# Fitting a helical minibinder to a bacterial DUF6922 protein

The starting design is an 82-residue minibinder that lays its first two helices against a bacterial DUF6922 domain-containing protein, or possibly just one domain of it. All structures and binding outcomes here come from computer predictions, not measurements.

Target sequence: MAKIPKEWHQYFWEVDPQKVDTQKHAFYVLGRVLEFGDREAVRSARKIYGDRQIKELLLSTYSRGLSNQTIRRWQKVLKLKPEECKKIFSVRSKNPTWNY

Starting binder: QNYSKKELERKKEIFKLVVKLLAKILPDVDKIFIAMFLYFLISEFLGDVEDYDEVRKYLAENPEVIDEMAEEIEKLLEEEKQ

Predicted complex (target, then binder):
Amino acid sequence: MAKIPKEWHQYFWEVDPQKVDTQKHAFYVLGRVLEFGDREAVRSARKIYGDRQIKELLLSTYSRGLSNQTIRRWQKVLKLKPEECKKIFSVRSKNPTWNY
Amino acid sequence: QNYSKKELERKKEIFKLVVKLLAKILPDVDKIFIAMFLYFLISEFLGDVEDYDEVRKYLAENPEVIDEMAEEIEKLLEEEKQ
């Protein structure tokens, strides 16, 4: 089991961070750090997981767990194509008026 | 993302409360799966609330809201398995 860094424990409040596995729970860890992490935590998570895995998170139903601000930031950082951005919107939307 | 320490502390207590309530009525659902969607669930059913006492009072006065969140978690589980 690959445990999350001690510095990231401050971002995991509702579960025991010692029970969180960086590989098994990759989307949970990555999403929580991208949403709530400071600059250094985000930089480290980007190095550990890589841009491809961040893109996979954005395109998954788990992206519903991220704020619109975080989604828009990473669409820009990763230079996603318009059709990819539309797909992310589609996966996230239960009520389109809420995602504007 | 840089939330202030004060903002994180407020979210921390709200996240802990909502997961605790959901885990109680969804005992067979992985707590980490619930946690992955907490931001969405809180935003969808509670709005942009940041006051723990306000959330606690609202959920006490509107107990069906937790049931609605639990139904959403079950729907998300079905989507992941298909």

On the binder's first helix, Leu8, Lys11 and Phe15 gather around the target's Trp13 and Phe36. The second helix sets Ile32, Met36 and Phe37 along a surface that includes the target's Tyr28 and Tyr62. From the fourth helix, Leu76 and Glu79 reach the target's Arg64.

Each variant is built on and compared with the template, meaning the best design so far. Edited positions always belong to the binder.

## The first two helices

For the Ile32→Arg + Met36→Glu variant, the predicted strength of binding shrinks sharply. In the template, both residues lean on the target's Tyr28, with Ile32 also meeting His25 and Met36 meeting Tyr62. The variant has no reliable docked position. Charged groups are costly to strip of water, which probably makes this pair a poor match for an aromatic surface.

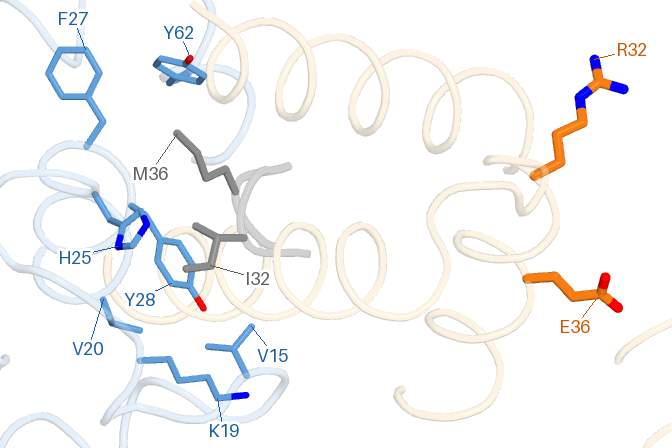
Ile32→Arg + Met36→Glu overlaid on the template's pose near target His25, Tyr28 and Tyr62, with old side chains gray, new ones orange and target residues blue. These views use one predicted model apiece and draw its polar contacts as dashes; a bond that most other predictions lack is treated as absent in the text.

Basically, Val19→Phe + Glu44→Ala + Tyr58→Phe + Ile66→Val pushes predicted binding far upward. Val19 reaches only the target's Glu14, whereas the larger Phe19 also covers Val15, which binder Ile32 now touches too. Ala44 gives up the glutamate's contact with target Trp98, and positions 58 and 66 have no lasting target contact before or after. Extra nonpolar coverage of Val15 is a plausible explanation, though no edit is tested alone. All four carry forward as the new template.

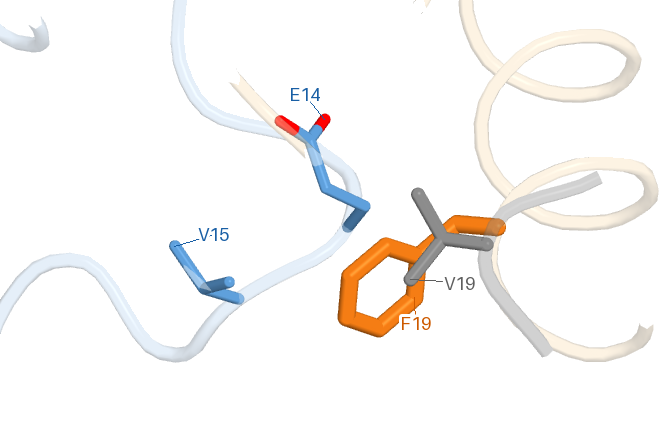
Val19→Phe beside target Glu14 and Val15.

Gln1→Asn + Phe15→Trp + Phe37→Leu + Glu79→Asp leaves the binder's modelled hold, versus the template, much looser. Position 1 only grazes the target either way, and Trp15 keeps the target's Trp13 and Phe36 but misses Arg32. Leu37 loses the phenylalanine's contacts with target Thr61, Tyr62 and Arg64, while Asp79 loses the salt bridge to Arg64. Both replacements appear too short to reach their partners.

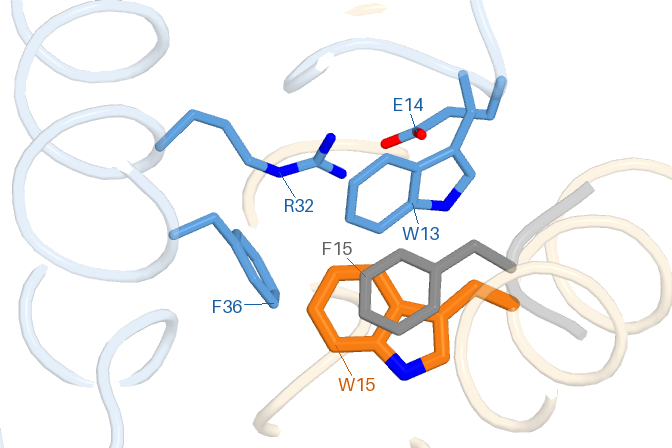
Phe15→Trp among target Trp13, Glu14, Arg32 and Phe36.

For the Ile32→Gln + Phe40→Met variant, computed binding weakens greatly. The template's Ile32 nestles among target Val15, His25 and Tyr28, and its Phe40 lies against Arg64 and Trp98. The variant finds no convincing placement. A second polar replacement at 32 suggests that this spot prefers a hydrocarbon side chain, although Met40 may contribute.

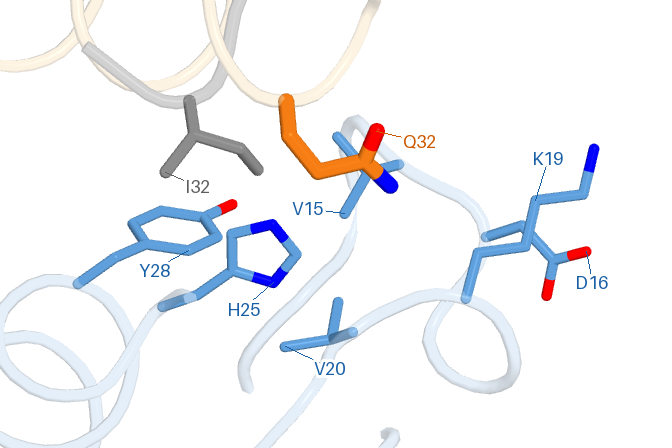
Ile32→Gln near target Val15, His25 and Tyr28.

Basically, Tyr3→Glu + Phe37→Leu drives expected binding steeply downward. Tyr3 hydrogen-bonds to the target's Glu35 and rests on Phe36. Glu3 does neither, and may be repelled by Glu35. Leu37 again fails to engage target Thr61, Tyr62 and Arg64, suggesting that hydrophobicity cannot substitute for the ring's reach and flat face.

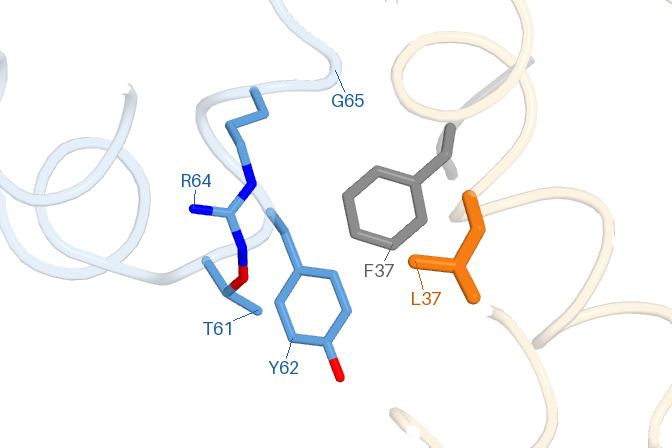
Phe37→Leu opposite target Thr61, Tyr62 and Arg64.

## The rim and the patch around target Trp13

Gln1→Leu + Phe15→Val + Leu76→Asp + Glu79→Tyr leaves the predicted grip far looser than the template's. Position 1 stays marginal. Val15 retains target Trp13 and touches Glu14, but no longer reaches Arg32 or Phe36. Asp76 replaces a packing contact with a salt bridge to target Arg64, while Tyr79 gives up its own bridge and hydrogen-bonds to Lys94. These new polar links apparently cannot offset the lost packing, which includes binder Leu8 against target Tyr11.

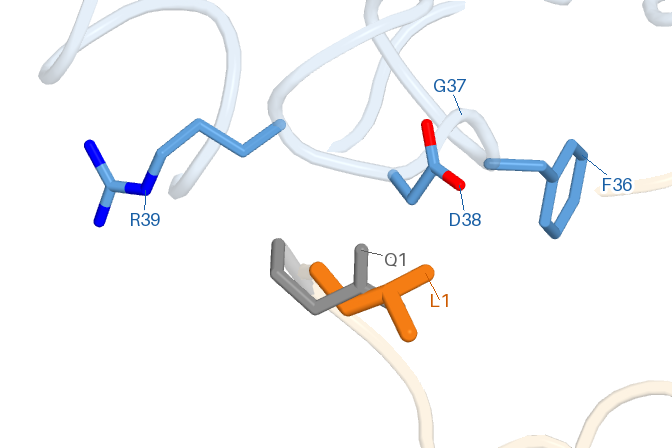
Gln1→Leu near target Phe36, Gly37 and Asp38.

For the Tyr39→Phe + Leu76→His variant, modelled binding strength falls a long way. The whole binder shifts. Tyr39 lies against target Phe36, Leu66 and Ser67, whereas Phe39 sits among Tyr28, Gly31, Arg32 and Phe36. His76 loses the leucine's contact with target Arg64. Removing a hydroxyl may let ring 39 settle into a different niche, but either edit could cause the movement.

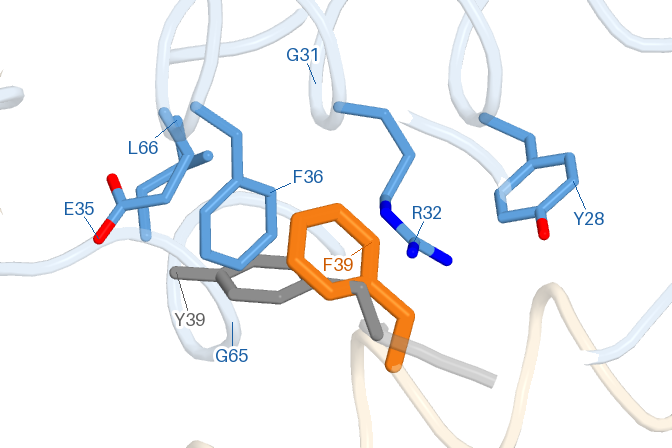
Tyr39→Phe near target Tyr28, Arg32 and Phe36, with the old binder overlaid on the new pose.

Basically, Asn2→Leu + Phe15→Leu + Leu38→Gln + Phe40→Met sends predicted binding well downward. Leu2 makes fuller contact than the asparagine, touching target Glu35 and Gln69. Gln38 turns packing against target Glu14 into a hydrogen bond, and Met40 moves from Arg64 and Trp98 to Thr61 and Tyr62. Leu15, like valine, meets target Trp13 and Glu14 but misses Arg32 and Phe36. A new hydrogen bond must repay the cost of displacing water, so it may offer little compensation.

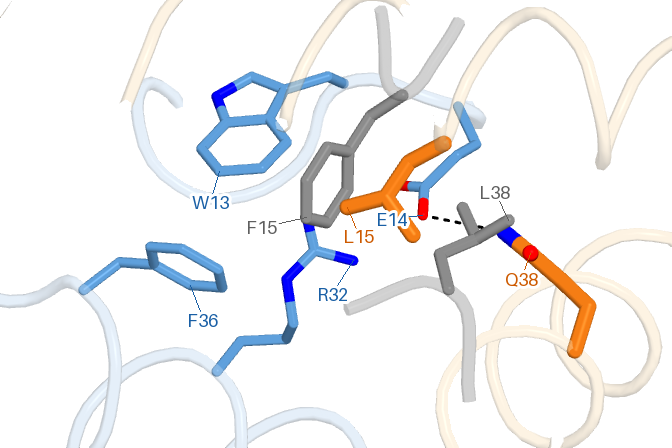
Phe15→Leu + Leu38→Gln around target Trp13, Glu14, Arg32 and Phe36.

Phe15→His + Met36→Gly leaves the computed hold much slacker than the template's. His15 stays on target Trp13 and hydrogen-bonds to Glu14, but lets go of Arg32 and Phe36. Met36 spans the target's Phe27, Tyr28 and Tyr62, while glycine merely brushes Tyr28 and Gly65. The pair probably leaves both aromatic patches underfilled.

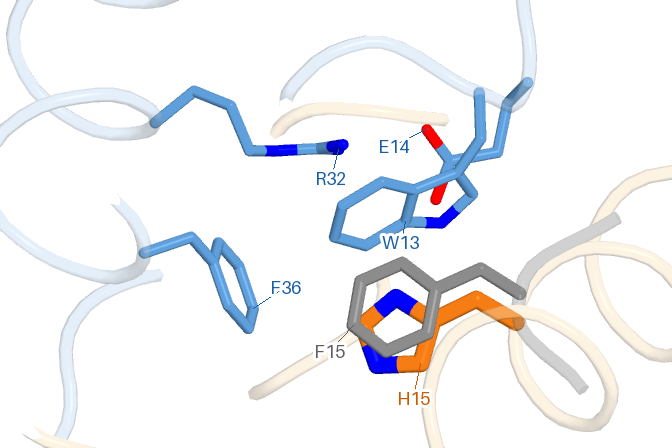
Phe15→His beside target Trp13, Glu14, Arg32 and Phe36.

For the Lys11→Leu + Lys12→Ala + Phe37→Ala + Leu38→Tyr variant, expected binding drops heavily. In the template, both lysines lie against target Trp13, Phe37 covers Thr61, Tyr62 and Arg64, and Leu38 touches Glu14. No dependable complex emerges for the variant. Removing the ring at 37 fits the earlier results with leucine, but the cause cannot be singled out.

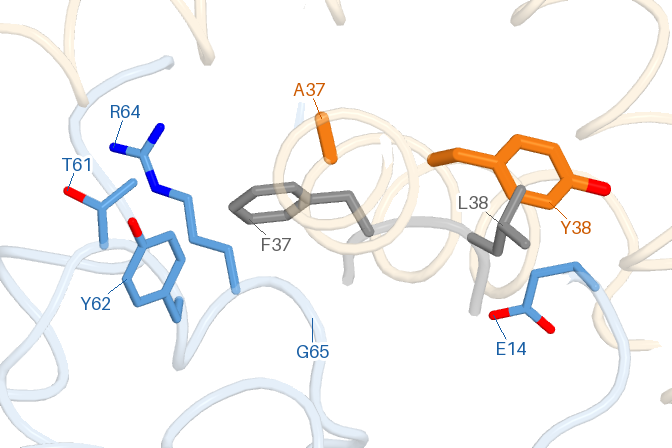
Phe37→Ala + Leu38→Tyr overlaid on the template's pose near target Glu14, Tyr62 and Arg64.

## The target's tail and the aromatic patches

Basically, Phe15→Met + Phe40→Gln moves predicted binding almost nowhere, and the template stays. Met15 loses target Arg32 but keeps Trp13 and Phe36, so the Arg32 contact looks dispensable. Binder Leu8 also stays on target Tyr11, unlike in the other variants at 15. Gln40 keeps the phenylalanine's partners, extends along target Gly65 to Ser67, and hydrogen-bonds to the backbone of Tyr100. Binder Phe37 and Leu41 now reach Trp98 in the target's tail. Gains there may balance losses elsewhere, including binder Lys11's contacts.

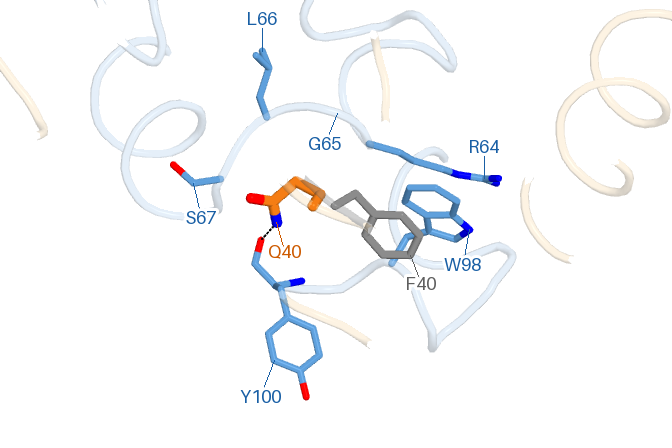
Phe40→Gln among target Arg64, Ser67, Trp98 and Tyr100.

Leu8→Ala + Leu76→Ile leaves the modelled hold considerably looser than the template's. Leu8 fits among the target's Tyr11, Trp13 and Phe36, whereas alanine only skims Trp13. Ile76 hardly reaches target Arg64, and binder Glu80 loses Tyr62. Leucine's length seems useful at 8, and its shape may matter at 76, since isoleucine has the same size but branches closer to the backbone.

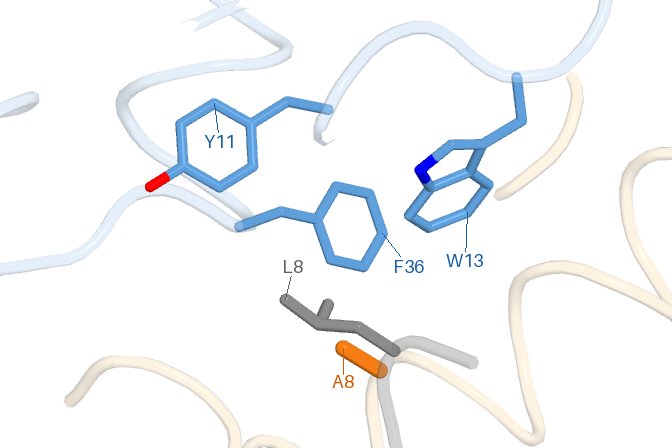
Leu8→Ala facing target Tyr11, Trp13 and Phe36.

For the Phe40→Gly + Ser43→Met variant, the predicted strength of binding grows. Gly40 retains only glancing contact with target Arg64 and Trp98, but Met43 reaches Tyr100, where serine had no steady partner. As with Gln40, binder Phe37 and Leu41 pick up Trp98. Removing the ring may let the target's tail settle closer, with methionine supplying a flexible nonpolar surface for its last tyrosine. The edits are not separated, and both carry forward as the new template.

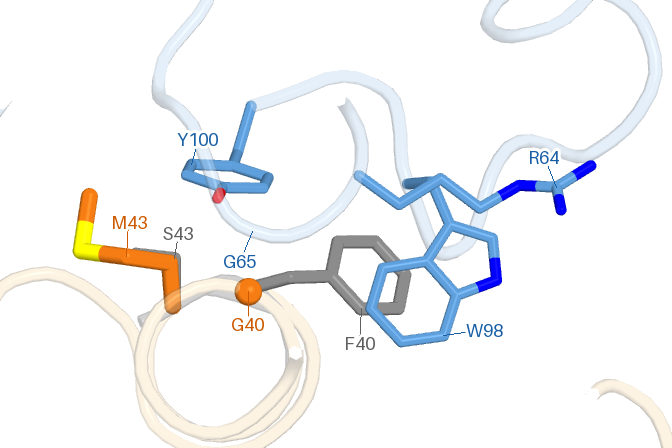
Phe40→Gly + Ser43→Met beside target Arg64, Trp98 and Tyr100.

Basically, Tyr39→Asp + Phe45→Leu pushes computed binding far downward. Asp39 forms a salt bridge with target Arg32 and touches Gly65, but abandons the tyrosine's packing against Glu35 and Phe36. Position 45 touches target Thr97 either way, while binder Met36 loses Phe27. The salt bridge seems a poor exchange for a broad aromatic side chain, though Leu45 could also play a part.

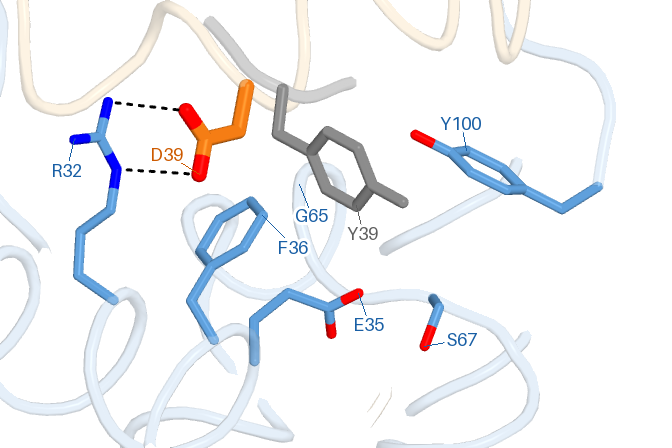
Tyr39→Asp near target Arg32, Glu35, Phe36 and Gly65.

Leu8→Ile + Lys11→Glu + Phe45→Leu + Glu80→Asp leaves the expected hold far weaker than the template's. Before the edits, Leu8 and Lys11 share target Trp13 and Phe36, Phe45 touches Thr97, and Glu80 hydrogen-bonds to Tyr62. Afterward, the binder's position is too uncertain to assign contacts. Glutamate at 11 plausibly suits the aromatic rings less well than lysine, with its long hydrocarbon stem and positive tip.

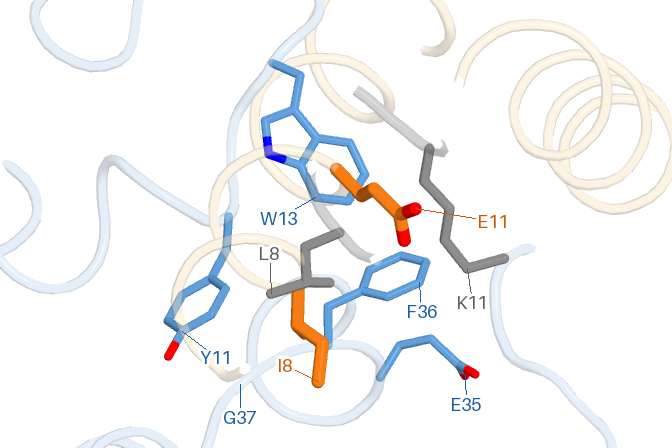
Leu8→Ile + Lys11→Glu overlaid on the template's pose near target Tyr11, Trp13 and Phe36.

For the Met36→Ala + Met69→Lys variant, predicted binding shrinks drastically. Alanine is too short to span target Phe27, Tyr28 and Tyr62 as Met36 does, and the variant has no trustworthy pose. Met69 makes no regular target contact, so any effect of Lys69 may come through the binder's own fold.

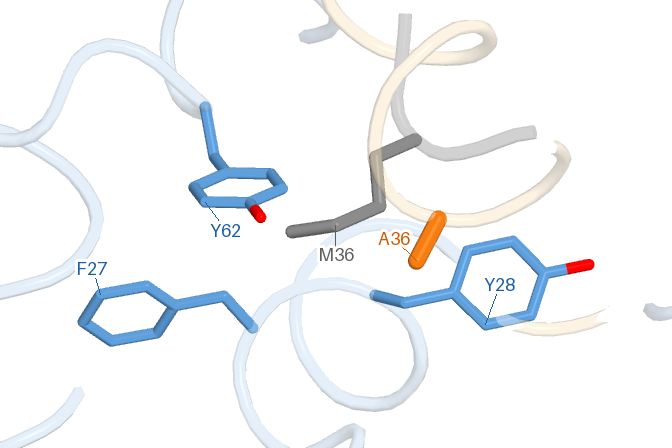
Met36→Ala opposite target Phe27, Tyr28 and Tyr62.

## The whole interface

The best design overall carries Val19→Phe + Phe40→Gly + Ser43→Met + Glu44→Ala + Tyr58→Phe + Ile66→Val. It is predicted to bind far better than the start, with a confidently modelled interface.

Final binder: QNYSKKELERKKEIFKLVFKLLAKILPDVDKIFIAMFLYGLIMAFLGDVEDYDEVRKFLAENPEVVDEMAEEIEKLLEEEKQ

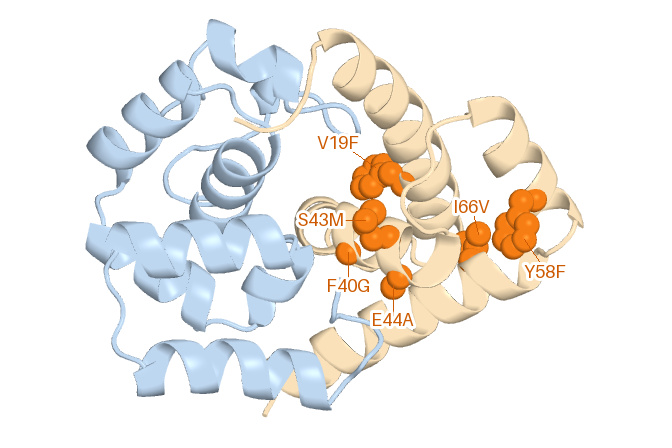
The final complex, with the target pale blue, the binder pale orange and side chains that differ from the start as orange spheres.

The predictions favor broad, mostly nonpolar coverage of the target's aromatic residues, although every variant combines edits and individual preferences remain inferences. Around target Tyr11, Trp13 and Phe36, that means binder Leu8, Lys11 and Phe15, with methionine a possible alternative at 15 and tyrosines at 3 and 39 alongside. Target Val15, Phe27, Tyr28 and Tyr62 appear to want a ring at binder position 19, a branched hydrocarbon at 32, a long nonpolar chain at 36 and phenylalanine at 37. Target Arg64 pairs well with binder Leu76 and Glu79, while the tail's Trp98 and Tyr100 favor open space at 40 together with methionine at 43.

The predictions discourage polar residues at 32, small or charged ones at 36, shortening 8 or 37, and giving up established packing for a new salt bridge or hydrogen bond.